# Minibinder replacements against ribosomal protein uL23

The target was large ribosomal subunit protein uL23 from the Terrabacteria group, possibly a single domain of it.

Target sequence: MEARDILKRPVITELSSEQMAEQKYTFEVDTRANKTEVKNAVETIFGVKVEKVNIMNYKGKKKRVGRYTGLTNKRRKAVVTLAEGEIELFEM

Starting binder sequence: DMERLIRRIRREARRARRRGMSARAAKRYVRDLLDRNWPAIFRAFGVDDPESRRKLRMRVMMEASFEAIVAFALPEDEDEDDEDQ

The predicted pose of the binder on its target:
């Protein structure tokens, strides 16, 4: 699985923005991606060293569609903590 | 709408890279492109209040920066012919 297929987009919230100062970055990743794949993708794309990856899985929200209750799209997020370097998503 | 916007930004970042721009210059180019289009972007997303507009702008700017970084990190794997629809 290629690095572009692993990292989908940065997750930008008030919390994740604050965590960037602590060298922690949150990304939405492929639902099949494991910690090692996420680590390698981040190191390859951003040229950094990753200390750890925490994976969070979100089963979809329950939705009522007619008489069915179903789940929306599953999501997987990874909080990546850097050992060295930084990811400059904002640069002035 | 977000997917379409991001696809356009990705295309412009790849174009900037092919023209020999630095990554920093490409990010600035993409930012300038967005600055010319904020009214249309806000209209497409239906946001009217200043607070929602600020949050949308931040989200779009960060995702655009991400796309520029990826375009420069993975140039050959994602360089496809998509200039014409």
């Amino acid at each position: 699985m290629e690095a572009r297929d692993i990292l989908k987009r940065p997750v930008i919230t008030e919390l994740s923005s604050e965590q960037m100062a602590e060298q922690k970055y949150t990304f939405e990743v492929d639902t099949r991606a494991n910690k090692t794949e996420v680590k390698n993708a981040v190191e390859t794309i951003f040229g950094v060293k990753v200390e750890k990856v925490n994976i969070m899985n979100y089963k979809g929200k329950k939705k009522r569609v007619g008489r069915y209750t179903g789940l929306t799209n599953k999501r997987r997020k990874a909080v990546v903590t850097l050992a060295e370097g930084e990811i400059e998503l904002f640069e002035m | 709408d977000m997917e379409r916007l991001i696809r356009r930004i990705r295309r412009e970042a790849r174009r900037a890279r092919r023209r020999g721009m630095s990554a920093r210059a490409a990010k600035r180019y993409v930012r300038d492109l967005l600055d010319r289009n904020w009214p249309a972007i806000f209209r497409a997303f239906g946001v009217d209040d200043p607070e929602s507009r600020r949050k949308l702008r931040m989200r779009v700017m960060m995702e655009a920066s991400f796309e520029a970084i990826v375009a420069f990190a993975l140039p050959e794997d994602e360089d496809e012919d998509d200039e014409d629809q």

All structures and outcomes here were computed predictions, and none was measured at the bench.

## 1. K27->M and S65->A

Predicted binding was weaker with K27->M and S65->A. In the starting binder, S65 on helix 3 hydrogen-bonded to the backbone of target L89, while K27 on helix 2 only grazed target E88 and E91. The variant could not be placed reliably, leaving the cause unresolved. The starting design remained the parent sequence.

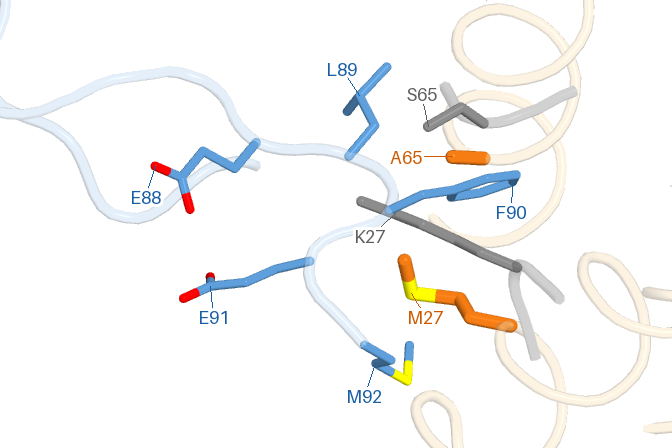
S65->A and K27->M near target E88 through M92, with old side chains in gray, new ones in orange and target residues in blue. The close-ups each come from a single predicted structure, whose polar contacts are dashed; only those that persist from model to model count as bonds in the text.

## 2. M62->K, F66->L and A73->G

Together, M62->K, F66->L and A73->G were predicted to impair binding severely and were discarded. All lay on binder helix 3. M62 had touched target I12, M20, L89 and F90, and A73 had met target I45. F66 had nestled among target L7 through P10, F27, F46 and L89. No dependable complex emerged. A charge among nonpolar groups, a lost aromatic ring or a helix loosened by glycine could each have contributed.

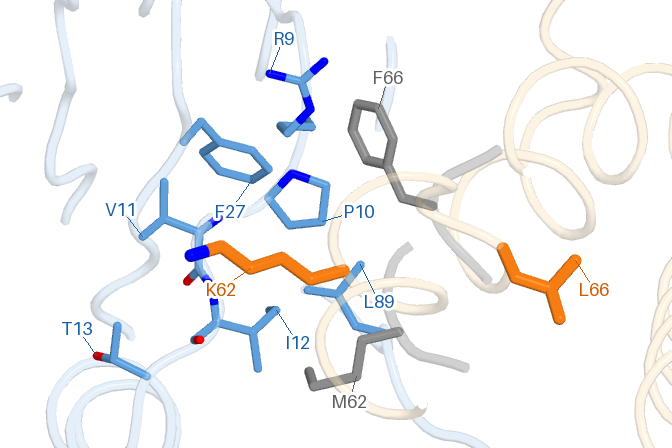
F66->L and M62->K overlaid on the parent complex, near target P10, I12, F27 and L89.

## 3. R10->E, R24->K and F66->E

The variant with R10->E, R24->K and F66->E had much weaker predicted binding and was dropped. Binder R10 on helix 1 had sat near the like-charged target R4, and R24 on helix 2 had no consistent partner. The new arrangement was uncertain. Placing a carboxylate among target L7, F27 and F46 made F66->E the likeliest cause, though it was not tested alone.

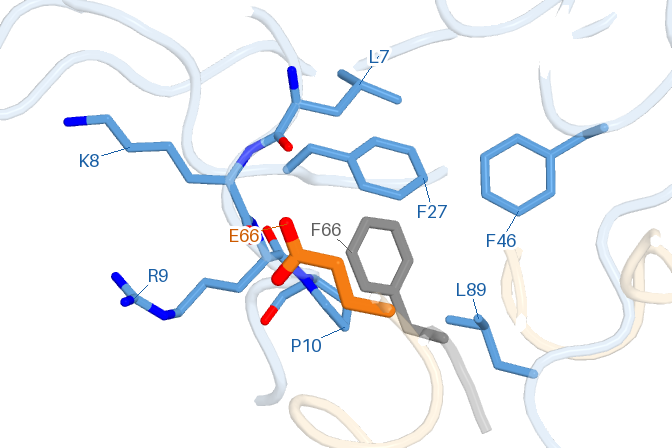
F66->E overlaid on the parent complex, among target L7, P10, F27, F46 and L89.

## 4. V70->W

V70->W weakened predicted binding and was not kept. This valine on binder helix 3 had rested against R4 and I45, both in target helices. Tryptophan is hydrophobic too, but its large ring system may not have fitted there. No clear binding geometry remained to confirm this.

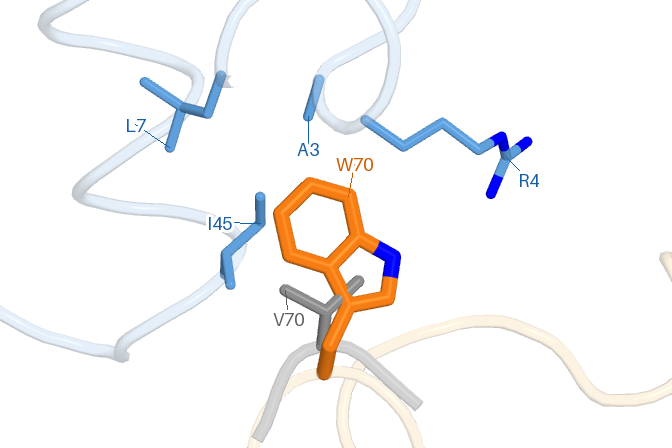
V70->W beside target A3, R4, L7 and I45.

## 5. M61->I and M62->Q

M61->I with M62->Q was predicted to impair binding, so the parent sequence stood. Both methionines on binder helix 3 had leaned on target F90, and M62 also reached target I12, M20 and L89. The variant found no well-defined placement. A polar amide may have suited this oily patch poorly, or branched isoleucine may have disturbed the packing.

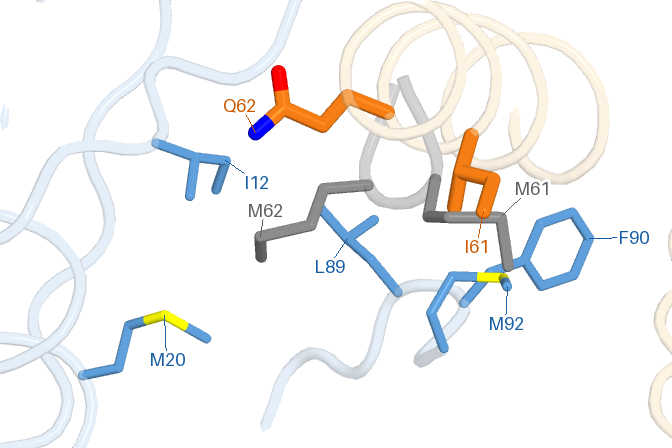
M62->Q and M61->I near target I12, M20, L89, F90 and M92.

## 6. M62->A

Predicted binding was stronger with M62->A, and this variant became the parent sequence. Alanine kept contact with target I12 and F90 but no longer reached M20 or L89. Binder S65 gained a hydrogen bond to the backbone of target E88. A small, nonpolar residue may have let the helix settle more comfortably, suggesting that any penalty from the earlier lysine and glutamine came from polarity rather than lost bulk.

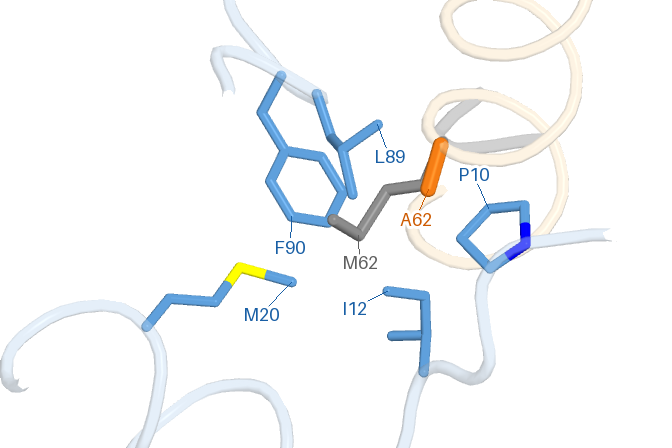
M62->A among target P10, I12, M20, L89 and F90.

## 7. R31->W and S65->A

R31->W and S65->A were together predicted to improve binding, and both were carried forward. On binder helix 2, R31 had touched target M92, whereas tryptophan lay against the target's loop residues L89, F90 and E91. A65 still touched target L89 but lost serine's hydrogen bonds. Binder K27 gained a salt bridge and a backbone hydrogen bond with target E88, and binder R28 paired with target E91. Binder V30 and M61 lost contact with target M92.

The broad indole surface plausibly made up for the lost bonds, although neither replacement was isolated.

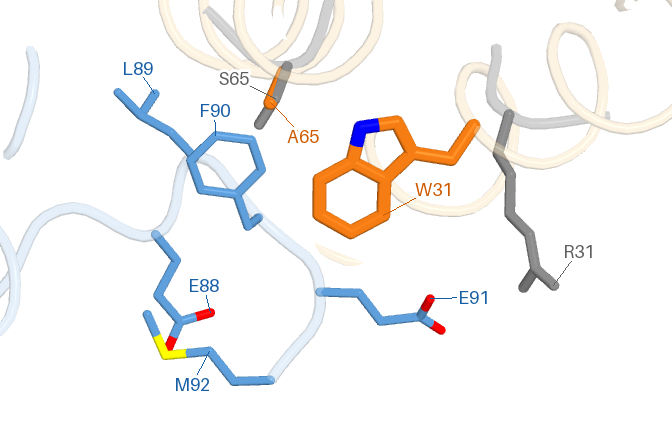
S65->A and R31->W along target E88 through M92.

## 8. E63->R

E63->R left predicted binding essentially unchanged and was not adopted. Glutamate on binder helix 3 had touched P10 in a target strand, while arginine lay against the neighbouring R9. This brought like charges together, but a similar pairing between binder R59 and target R9 disappeared, so the effects may have cancelled.

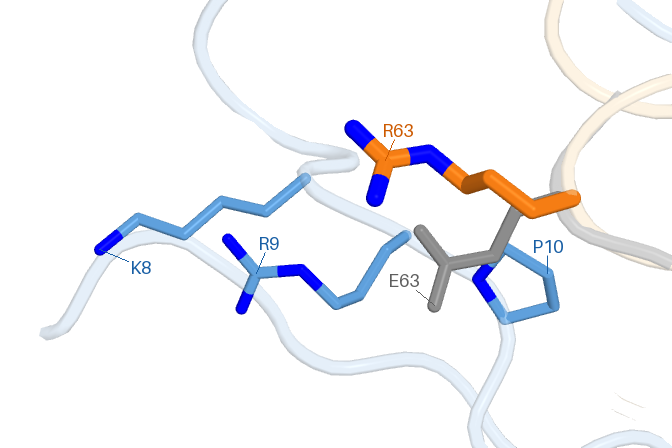
E63->R beside target K8, R9 and P10.

## 9. R10->L

With R10->L, predicted binding was weaker, and arginine was retained. In this parent sequence, R10 on helix 1 had no persistent target contact, and leucine merely brushed target R4. The contacts did not explain the decline.

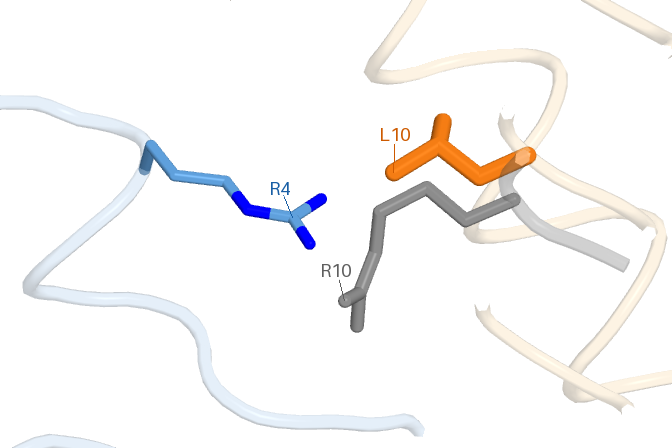
R10->L near target R4.

## 10. V70->F

V70->F was predicted to impair binding greatly and was rejected. Binder V70 had sat against target I45, and with phenylalanine the complex became poorly defined. Like the tryptophan result, this suggested room for a compact aliphatic side chain but not for an aromatic ring.

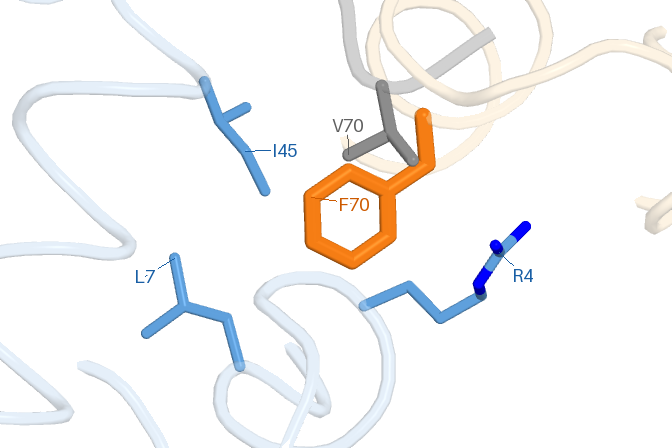
V70->F beside target R4, L7 and I45.

## 11. E63->R, I69->Q and D77->R

Combining E63->R, I69->Q and D77->R strengthened predicted binding and gave a new parent sequence. On binder helix 3, Q69 kept isoleucine's contact with target F46, and also touched target I45 and hydrogen-bonded to its backbone. In the binder's tail, D77 had only skimmed target R4. R77 lay against it despite their shared charge and formed salt bridges with target E2 and D5. Target R4 also gained a hydrogen bond with the backbone of binder P75 and a salt bridge with binder E80.

Binder R63 again met target R9. Since that replacement had been neutral alone, the gain probably involved Q69, R77 or both.

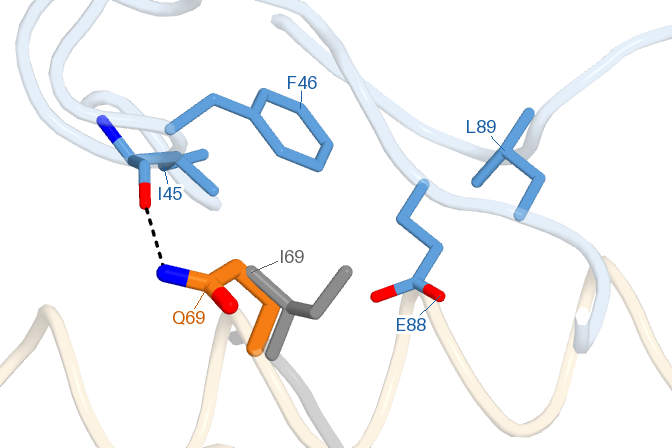
I69->Q among target I45, F46, E88 and L89.

## 12. K27->M

On its own, K27->M was predicted to improve binding, and it joined the parent sequence. Methionine made only glancing contact with target E88, giving up lysine's salt bridge and hydrogen bond. Binder Q69 left target I45 to bond with the E88 backbone, and binder W31 lost contact with target L89.

Removing lysine may have freed that backbone for Q69, though the contacts did not clearly account for the gain. Both replacements from variant 1 were now in the parent sequence, suggesting that their effect depended on the surrounding residues.

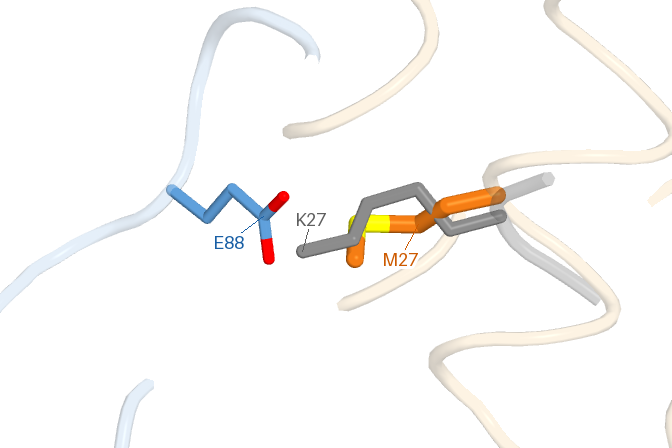
K27->M next to target E88.

## 13. L74->Q and P75->A

Predicted binding was far weaker after L74->Q and P75->A, and neither was kept. Just beyond binder helix 3, L74 had nestled against target A3, R4 and I45, while the P75 backbone bonded to target R4. No trustworthy arrangement remained. Glutamine may have spoiled the hydrophobic contact, or losing proline's rigidity may have loosened the loop.

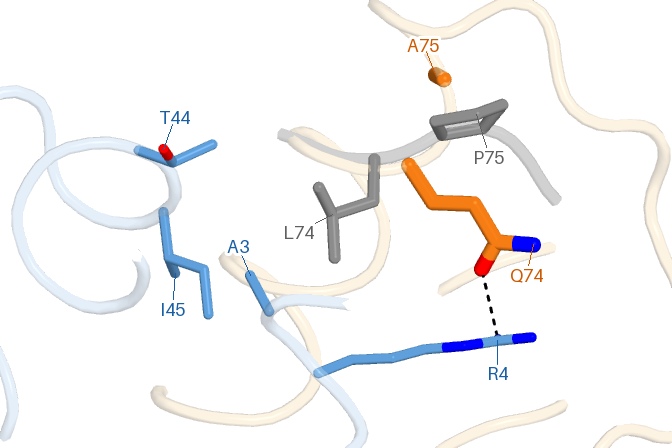
L74->Q and P75->A near target A3, R4, T44 and I45.

## 14. Q69->N, A73->E and E80->K

Q69->N, A73->E and E80->K sharply weakened predicted binding, leaving the parent sequence unchanged. Binder Q69 had linked target F46 and the E88 backbone, A73 had touched target I45, and E80 had paired with target R4. The variant's position was uncertain, and each replacement offered a possible cause. Asparagine had less reach, glutamate put a charge against a nonpolar side chain, and lysine could have repelled target R4.

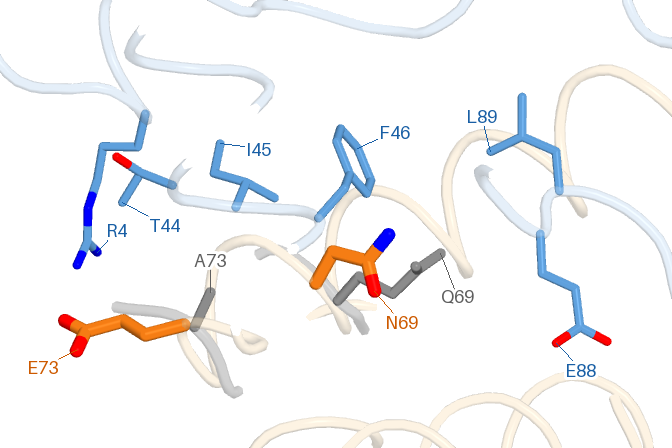
Q69->N and A73->E overlaid on the parent complex, near target R4, I45, F46 and E88.

## 15. D1->G, R17->K and E78->P

The variant carrying D1->G, R17->K and E78->P had stronger predicted binding and became the parent sequence. These binder positions, at the N-terminus, on helix 1 and in the tail, made no lasting target contact before or after. Proline may have stiffened the tail beside R77, but the contacts offered no explanation and the replacements were not separated.

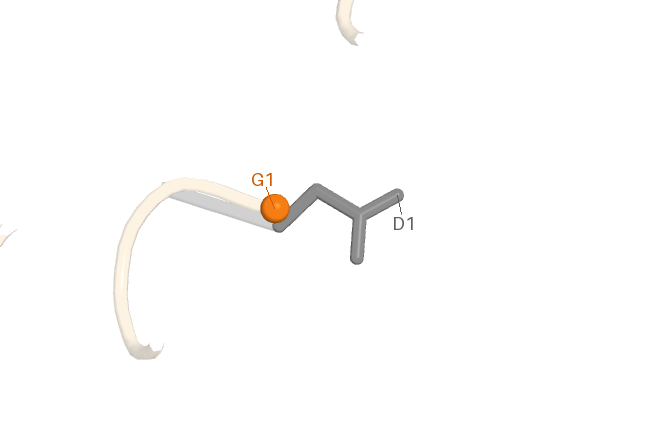
D1->G, with no target residue near enough to be drawn.

## 16. A73->Q, E76->Q and R77->M

A73->Q, E76->Q and R77->M were predicted to impair binding heavily and were set aside. Binder A73 had rested on target I45, E76 had hardly reached target R4, and R77 had paired with target E2 and D5. The variant had no convincing placement. Methionine could not form those salt bridges, and glutamine may have crowded target I45, so either change could have mattered.

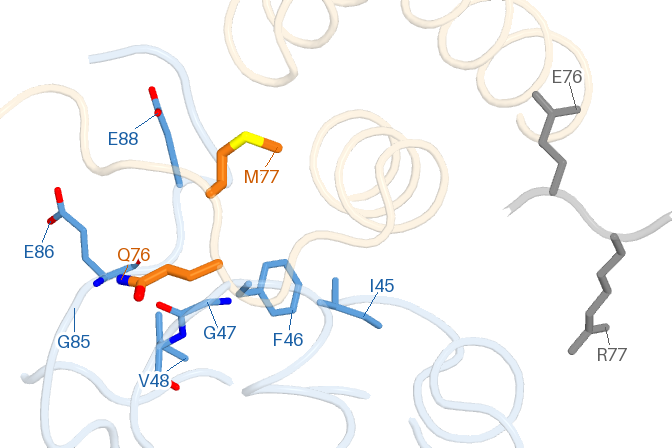
R77->M and E76->Q overlaid on the parent complex, with target I45 through V48, G85, E86 and E88.

## The resulting design and the target's preferences

Variant 15 was the best overall, with far stronger predicted binding than the start and a well-defined modelled interface. It carried D1->G, R17->K, K27->M, R31->W, M62->A, E63->R, S65->A, I69->Q, D77->R and E78->P.

Final binder sequence: GMERLIRRIRREARRAKRRGMSARAAMRYVWDLLDRNWPAIFRAFGVDDPESRRKLRMRVMARAAFEAQVAFALPERPDEDDEDQ

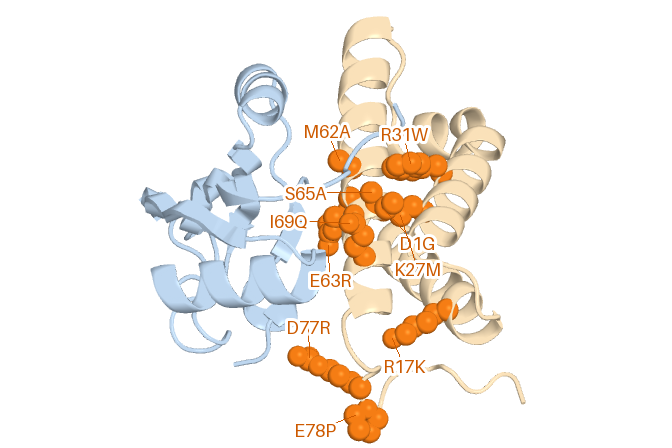
The final complex, with the target in pale blue, the binder in pale orange and side chains that differ from the start as orange spheres.

The predictions favored a largely nonpolar face on binder helix 3, with size matched to each site. Aromatic F66 sat among target L7, P10, F27 and F46. M58 and small A62 met target I12 and F90, A65 met target L89, and compact V70 and A73 faced target I45. On helix 2, W31 supplied a broad surface for the target's C-terminal loop.

Around this core, the favored design used matched polar groups. Binder Q69 reached the backbone of target E88, while binder R24, R28 and R54 paired with target E88, E91 and E14, respectively. In the binder's tail, L74, P75 and E80 held target R4, and R77 bridged target E2 and D5.

The predictions most directly disfavored aromatic bulk at binder position 70 and, for unclear reasons, leucine at 10. Combined replacements also argued, less directly, against long polar or charged side chains at 62 and 73, against removing the F66 ring, and against disrupting the tail's contacts around target R4.